# Tuning a nanobody against a Paenibacillus helix-turn-helix protein

The starting design is a nanobody (VHH) that lies across the helices of a helix-turn-helix conjugative transposon-like domain-containing protein from Paenibacillus. Every structure and outcome here is a computed prediction, and none is a laboratory measurement.

Target sequence: MEKDLYTLVSLAQQGDRGALESILEMFSPLLNKQKRMVGLNDQDDLLQTLRELLIEKTLHFDIEHSPDFSHFKKLKGELNDD

Starting nanobody: DVQLVESGGGLVQPGGSLRLSCAASGFTSGPDFMGWFRQAPGKEREFIGGITWSGGSTYYAVSVKGRFTISRDNSKNTLYLQMNSLRPEDTAVYYCAAIGIDLGRGLTIYRYWGQGTLVTVSS

Modelled complex:
């Protein structure tokens, strides 16, 4: 049974390392795409930083008291419109 | 509207110091990460480092460890870059950027860039 991102985050917060790895795999193409922000010599440092950011965000995400995920898209200024 | 505004750039002699600021506005819940980047003429953009907004963890590129310090002031929504022992090769336009990861839908990372501030290190 495939688990959604919400379920994976909840499991990762409970210590399920497999769930955390699944989240990292889901984001891997997006993280790799960010390498274009910098030249080749800095790509590894940036990627490592973004992977660590994703882990920190996953483990400390307050699902119950966080803004609606739709709110994050609006905060980004109409994602993909601009 | 999200805006990032850098300031503090200028001309400085080798060995000198500068402190850059990046004021962030327009975030309702804040970014996940803010970082510093730089680009010298004719070169690719470099990652300098950054800080997680909620946890305060700092990250530095190998090229600047020991000379640059990144910090933030959450009450002012401001990111700082303290640059010490400056060298001519640090000459560049310095940019701040804000990065968010959207866990709600997955597969979404958003970025905002400042306008840049010029730092010139010249004897």

Numbering runs sequentially along each chain and follows no antibody scheme. The binder's CDR3 loop lays Ile99, Ile101, Leu103, Leu107 and Ile109 on a hydrophobic surface that includes target Phe27, Leu30, Leu50, Leu53 and Leu54. In CDR1, Phe33 rests on target Thr49 and Leu53, while Asp32 forms a salt bridge with target Lys57. The framework also takes part, with Phe37 and Trp113 against target Met37.

## Variant 1: p.Tyr59Arg and p.Leu107Pro

The modelled interaction gets stronger. In CDR2, Tyr59 lies against target Thr49 and Glu52, whereas arginine pairs its positive charge with target Asp45. In CDR3, position 107 moves from target Leu30 to Met26 and Phe27, nonpolar partners for the proline ring, and the binder's pose shifts. Either the salt bridge or a stiffer loop could be responsible. Both mutations enter the baseline, the best design so far.

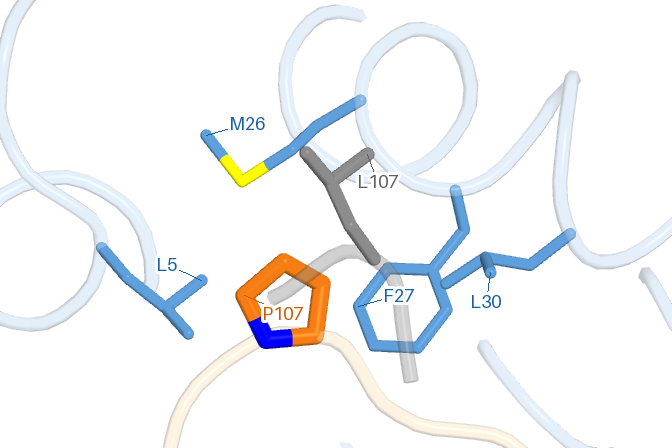
The p.Leu107Pro site near target Met26, Phe27 and Leu30, with the old side chain gray, the new one orange and target residues blue. In every panel, a dashed line is a polar contact in that particular model; the description keeps to bonds found in a majority of the models.

## Variant 2: p.Asp32Val and p.Ile99Glu

This pair makes the modelled interaction much weaker, and the binder cannot be placed reliably. Valine cannot keep the salt bridge to target Lys57, and glutamate brings a charge to where Ile99 meets target Met37 and Leu50. Both are plausible costs, and the baseline stands.

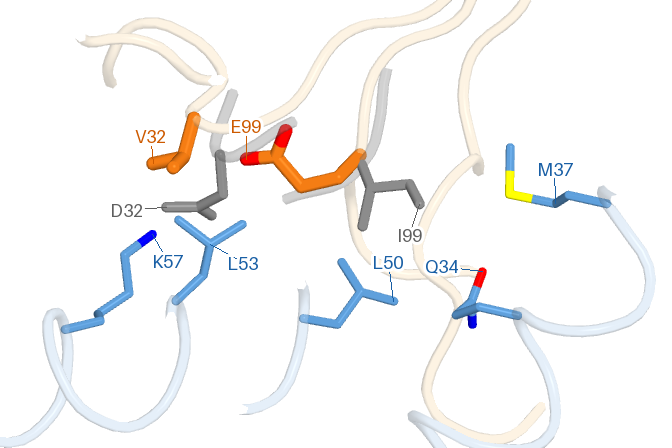
The p.Asp32Val and p.Ile99Glu mutations laid onto the baseline pose, with target Met37, Leu50 and Lys57.

## Variant 3: p.Leu103Phe and p.Arg111Thr

The modelled interaction stays about the same. Phenylalanine keeps the leucine's contacts with target Phe27, Lys57, Thr58 and Phe61, and in a shifted pose also reaches Leu5, Val9 and Leu54. Binder Thr111 retains the hydrogen bond to target Gln34 but gives up arginine's packing against Met37. A gain and a loss may be cancelling, and neither mutation is kept here.

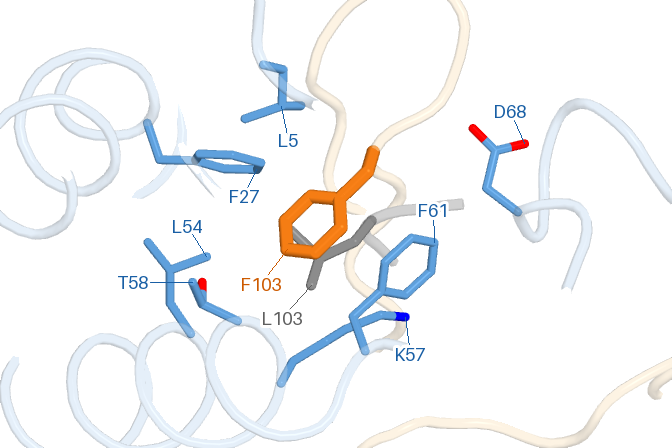
The p.Leu103Phe site among target Leu5, Phe27, Leu54 and Phe61.

## Variant 4: p.Ser57Val, p.Leu103Phe, p.Arg105Gly and p.Thr108Ser

Together these strengthen the modelled interaction. The pose shifts, and Phe103 again extends to target Leu5, Val9 and Leu54, now adding Phe69. Binder position 105 loses a backbone hydrogen bond to target Asp68, position 57 has no lasting contact before or after, and position 108 still only grazes the target.

Better filling of the hydrophobic pocket is the most visible explanation, though the other mutations may contribute through loop shape. All four join the baseline.

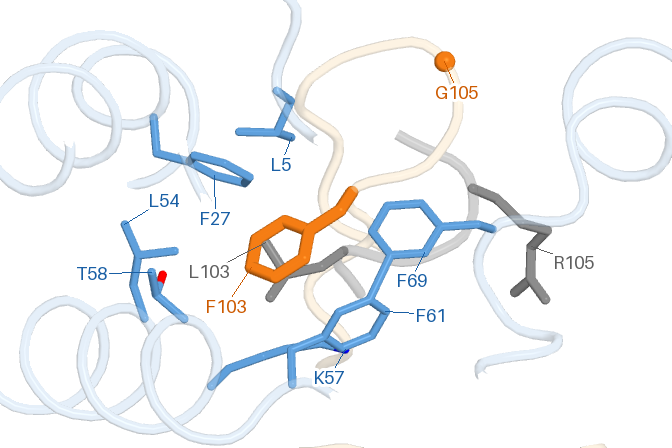
The p.Leu103Phe and p.Arg105Gly sites with target Leu5, Phe27, Phe61 and Phe69.

## Variant 5: p.Asp102Arg, p.Gly105Arg, p.Pro107Ile and p.Tyr110Gln

The modelled interaction weakens, so the baseline is unchanged. The new CDR3 arginines only brush the target, and position 110 still has no regular partner. Ile107 adds target Leu5 and Leu30, but binder Phe103 loses target Phe27 and binder Ile109 loses target Leu31. Extra packing at one position may come at its neighbours' expense.

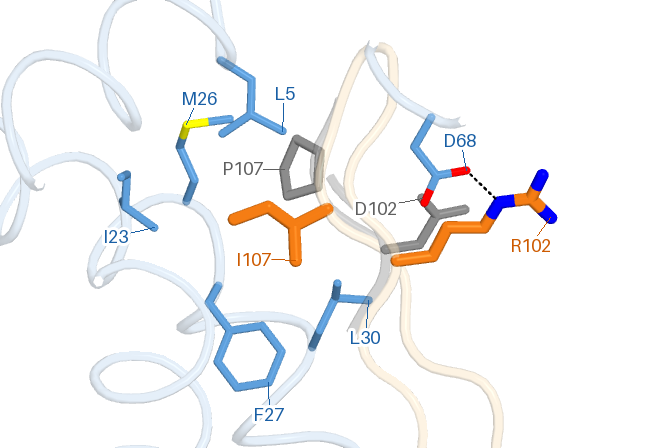
The p.Pro107Ile and p.Asp102Arg sites with target Leu5, Met26, Phe27, Leu30 and Asp68.

## Variant 6: p.Thr58Ser and p.Ile101Thr

A much weaker modelled interaction follows, with no dependable pose, and the variant is dropped. Binder Thr58 is peripheral, but Ile101 nestles among target Phe27, Leu53, Leu54 and Lys57, with its backbone hydrogen-bonded to that lysine. A smaller, polar threonine in this oily setting is the likelier cause.

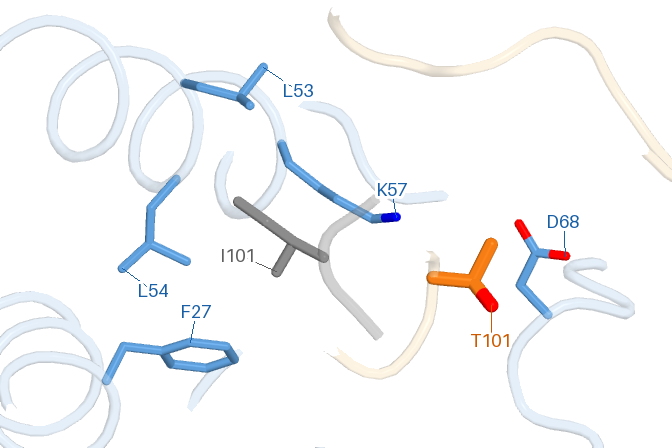
The p.Ile101Thr mutation laid onto the baseline pose beside target Phe27, Leu53, Leu54 and Lys57.

## Variant 7: p.Asp32Gln, p.Phe33Val, p.Phe103Tyr and p.Gly104Tyr

The modelled interaction weakens sharply, leaving the binder's placement uncertain. Gln32 lacks the charge that pairs with target Lys57, and Val33 lacks the ring that covers target Thr49 and Leu53. Tyr103 adds a hydroxyl at a largely nonpolar pocket, while Tyr104 replaces a flexible glycine at the interface's edge. Any of these could hurt, and none is retained.

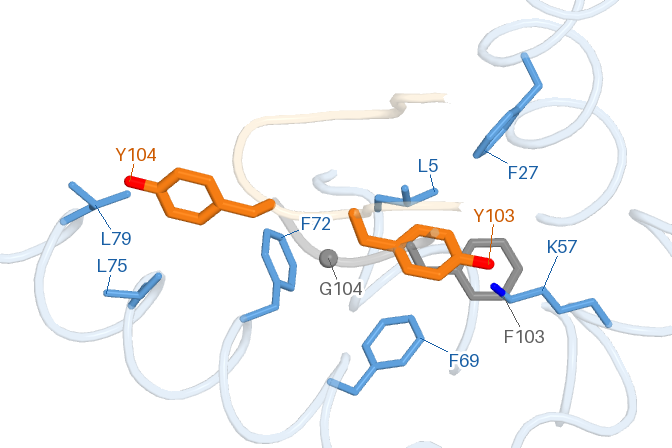
The p.Phe103Tyr and p.Gly104Tyr sites with target Leu5, Phe27, Phe69 and Phe72.

## Variant 8: p.Thr28Asp and p.Phe33Thr

Here the modelled interaction is far weaker than the baseline's, and the pair is discarded. Binder position 28 makes no stable contact in either form. Thr33 keeps target Leu53 but loses Thr49, while binder Ile99 and Ile109 lose target Met37 and Phe27, respectively. This suggests that a large residue at 33 also helps seat CDR3.

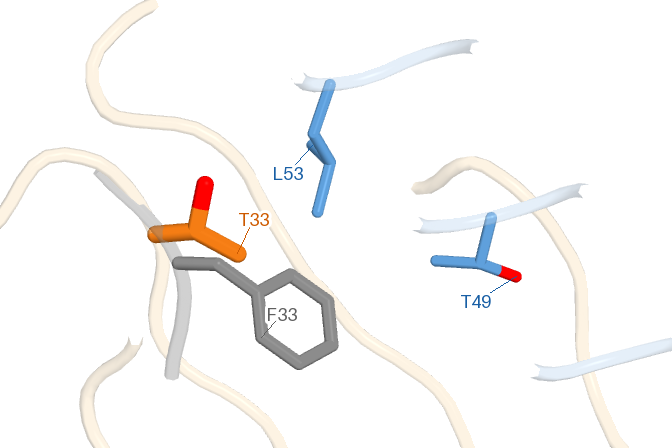
The p.Phe33Thr site with target Thr49 and Leu53.

## Variant 9: p.Phe33Val, p.Arg59Gly, p.Asp102Tyr and p.Gly105Ala

The result is a weaker modelled interaction. In a shifted pose, Val33 holds target Leu53 but not Thr49. Gly59 gives up a glancing contact with target Gln48, and Ala105 finds no partner. Tyr102 gains packing against target Phe72 and Lys73, apparently too little to offset the losses, of which the ring at 33 seems most important. The baseline stays.

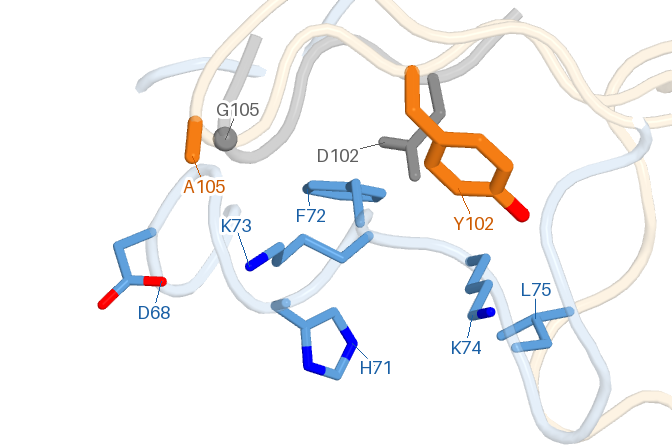
The p.Asp102Tyr and p.Gly105Ala sites with target Asp68, Phe72 and Lys73.

## Variant 10: p.Phe103Leu, p.Gly106Ala, p.Pro107Leu and p.Arg111His

These CDR3 mutations weaken the modelled interaction and are not kept. Leu103 still meets target Phe27, Lys57 and Phe61, but lets go of Leu5, Val9, Leu54, Thr58 and Phe69. Binder Ile101 also stops packing against target Lys57. Leu107 adds target Leu5, His111 preserves the arginine's contacts, and Ala106 is marginal. An underfilled pocket at 103 is the simplest reading.

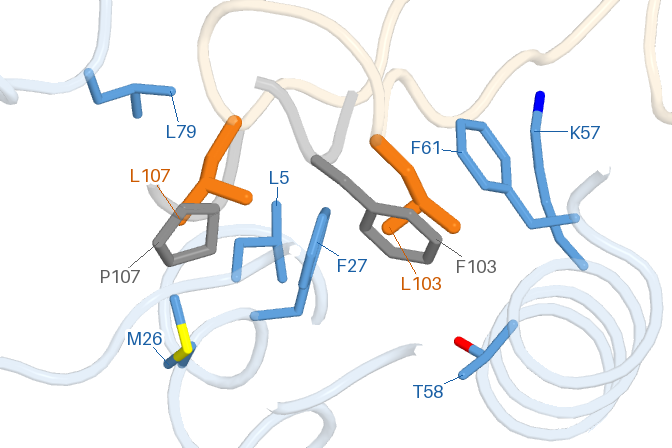
The p.Phe103Leu and p.Pro107Leu sites with target Leu5, Met26, Phe27 and Phe61.

## Variant 11: p.Ile101Arg and p.Phe103Tyr

The modelled interaction becomes much weaker, and no trustworthy pose emerges. Arg101 would put a long, positive side chain among target Phe27, Leu53 and Leu54, close to the like charge of Lys57. The hydroxyl of Tyr103 may also be costly to bury, but its effect cannot be separated. The baseline holds.

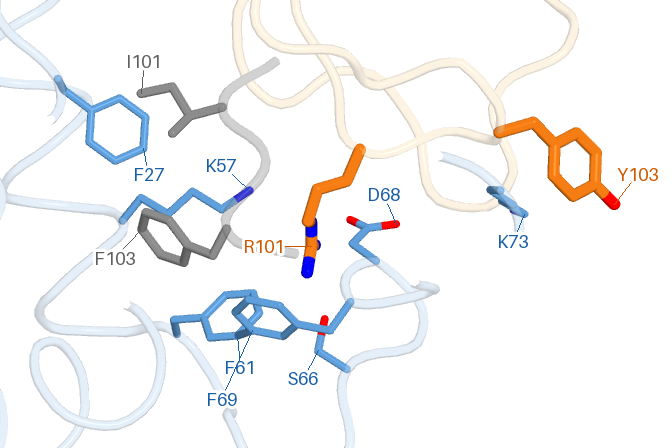
The p.Phe103Tyr and p.Ile101Arg mutations laid onto the baseline pose, with target Phe27, Lys57 and Phe61.

## Variant 12: p.Phe33Leu and p.Arg111Gly

With this pair the modelled interaction gets weaker. Leu33 only skims target Thr49, Leu50 and Leu53, suggesting that hydrophobicity needs enough reach here. Gly111 loses both the hydrogen bond to target Gln34 and the packing against Met37. Binder Trp53 picks up target Glu56 and His60, but the variant does not replace the baseline.

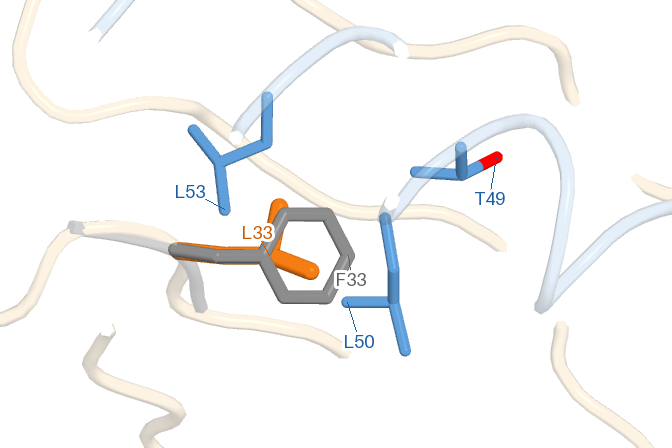
The p.Phe33Leu site with target Thr49, Leu50 and Leu53.

## Variant 13: p.Phe33Trp and p.Ser54Asp

The modelled interaction grows stronger. Trp33 keeps target Leu53 and trades Thr49 for the more hydrophobic Met37 and Leu46. In CDR2, Asp54 loses the serine's hydrogen bond to target Glu56, while Arg59 regains its salt bridge with target Asp45. The broad indole spanning these nonpolar residues probably explains the gain, although it is not tested alone. Both mutations are carried forward.

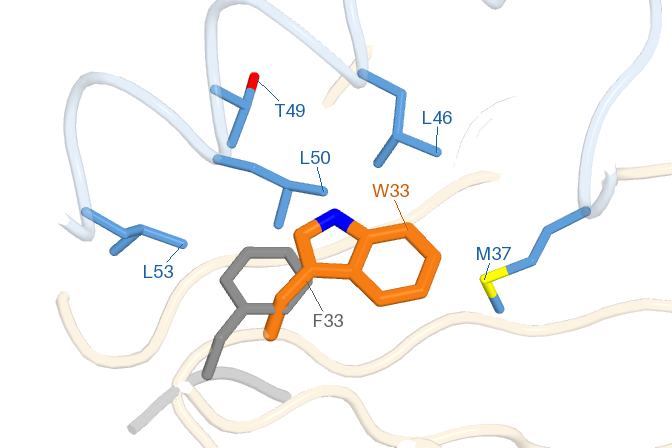
The p.Phe33Trp site with target Met37, Leu46, Thr49 and Leu53.

## Variant 14: p.Trp33Asp and p.Asp102Gly

These mutations greatly weaken the modelled interaction, and the pose becomes unreliable. Asp33 offers a small, charged group where tryptophan covers target Met37, Leu46 and Leu53. That probably matters more than removing binder Asp102, which only brushes target Phe27. Neither is adopted.

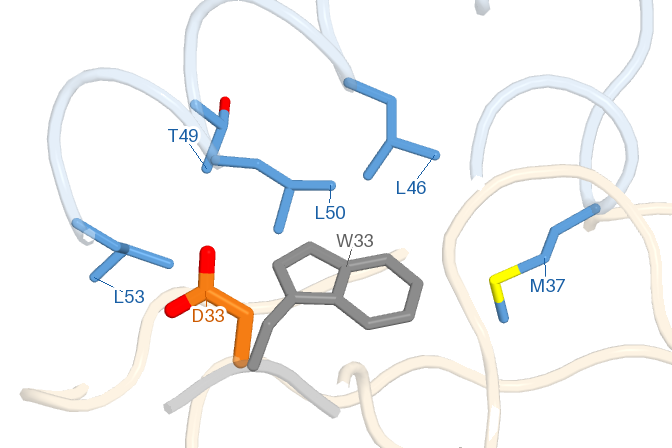
The p.Trp33Asp mutation laid onto the baseline pose, with target Met37, Leu46 and Leu53.

## Variant 15: p.Ile99His and p.Phe103Trp

The modelled interaction is far weaker, with no convincing placement, so the baseline remains. Histidine puts a polar ring where Ile99 meets target Gln34, Met37 and Leu50. Tryptophan may be too large for the pocket that holds binder Phe103. Either mismatch could be enough.

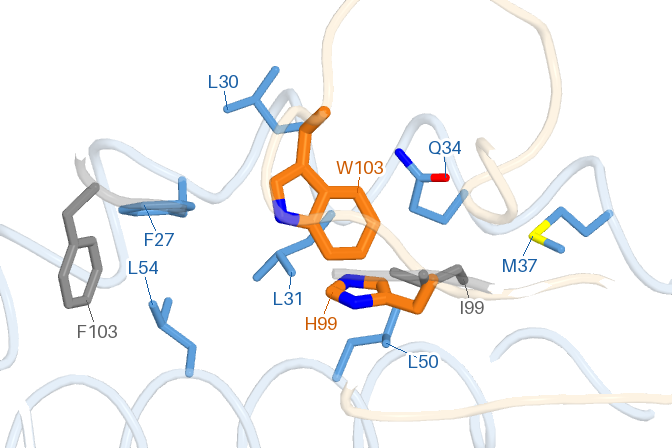
The p.Phe103Trp and p.Ile99His mutations laid onto the baseline pose, with target Phe27, Met37, Leu50 and Leu54.

## Variant 16: p.Asp102Ile, p.Gly105Val, p.Pro107Phe and p.Ile109Trp

This set leaves the modelled interaction much weaker and is rejected. Ile102 reaches target Phe72, and Val105 has no lasting contact. Phe107 exchanges target Leu5 for Leu30, and Trp109 exchanges target Phe27 for Leu50. Meanwhile, Arg59 loses its salt bridge and Ile99 loses target Met37. The added CDR3 bulk may disturb the fit across the interface.

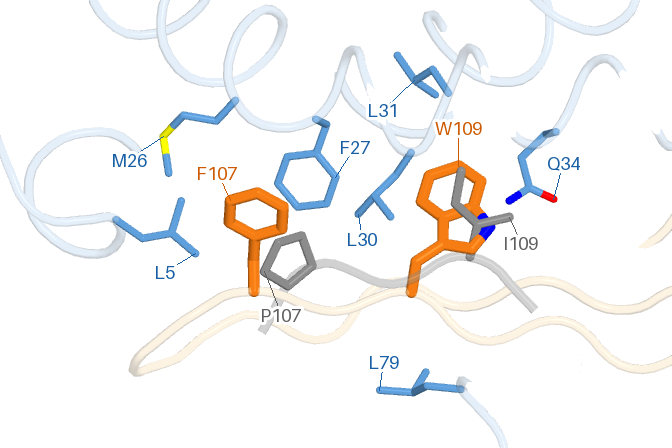
The p.Ile109Trp and p.Pro107Phe sites with target Met26, Phe27, Leu30, Leu31 and Gln34.

## The resulting design and what the target wants

The best design overall is variant 13, carrying p.Phe33Trp, p.Ser54Asp, p.Ser57Val, p.Tyr59Arg, p.Leu103Phe, p.Arg105Gly, p.Leu107Pro and p.Thr108Ser. Its modelled interaction is much stronger than the starting design's, though confidence in the predicted interface is moderate.

Final nanobody: DVQLVESGGGLVQPGGSLRLSCAASGFTSGPDWMGWFRQAPGKEREFIGGITWDGGVTRYAVSVKGRFTISRDNSKNTLYLQMNSLRPEDTAVYYCAAIGIDFGGGPSIYRYWGQGTLVTVSS

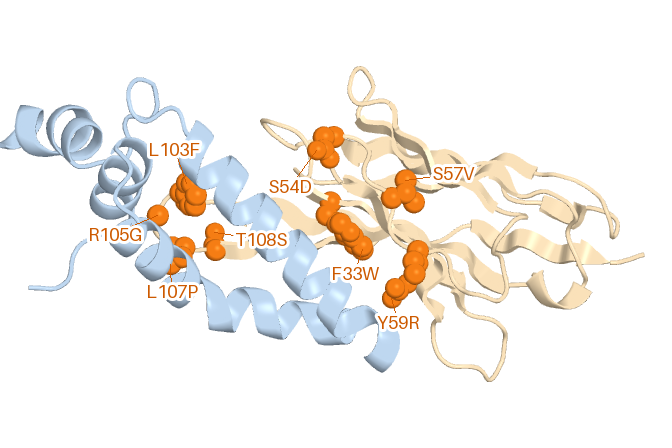
The final complex, with the target pale blue, the binder pale orange and side chains that differ from the start as orange spheres.

The predictions favor a closely fitted hydrophobic core, though each preference is inferred from mutations made in groups. Binder position 33 suits a large aromatic, best of all tryptophan over target Met37, Leu46 and Leu53. Position 103 suits phenylalanine, in the pocket lined by target Leu5, Val9, Phe27, Leu54 and Phe61. Isoleucines at 99, 101 and 109 and proline at 107 cover the adjoining surface, while framework Phe37, Phe47 and Trp113 gather around target Met37 and Val38.

Around that core, the favored design keeps matched polar contacts: Asp32 with target Lys57, Arg59 with target Asp45, and Arg111 with target Gln34. The predictions argue against shrinking position 33, placing polar or charged groups at 33, 99 or 101, and using tyrosine or tryptophan at 103. They also discourage loading CDR3 with bulky hydrophobic residues, since new contacts there can come with losses elsewhere.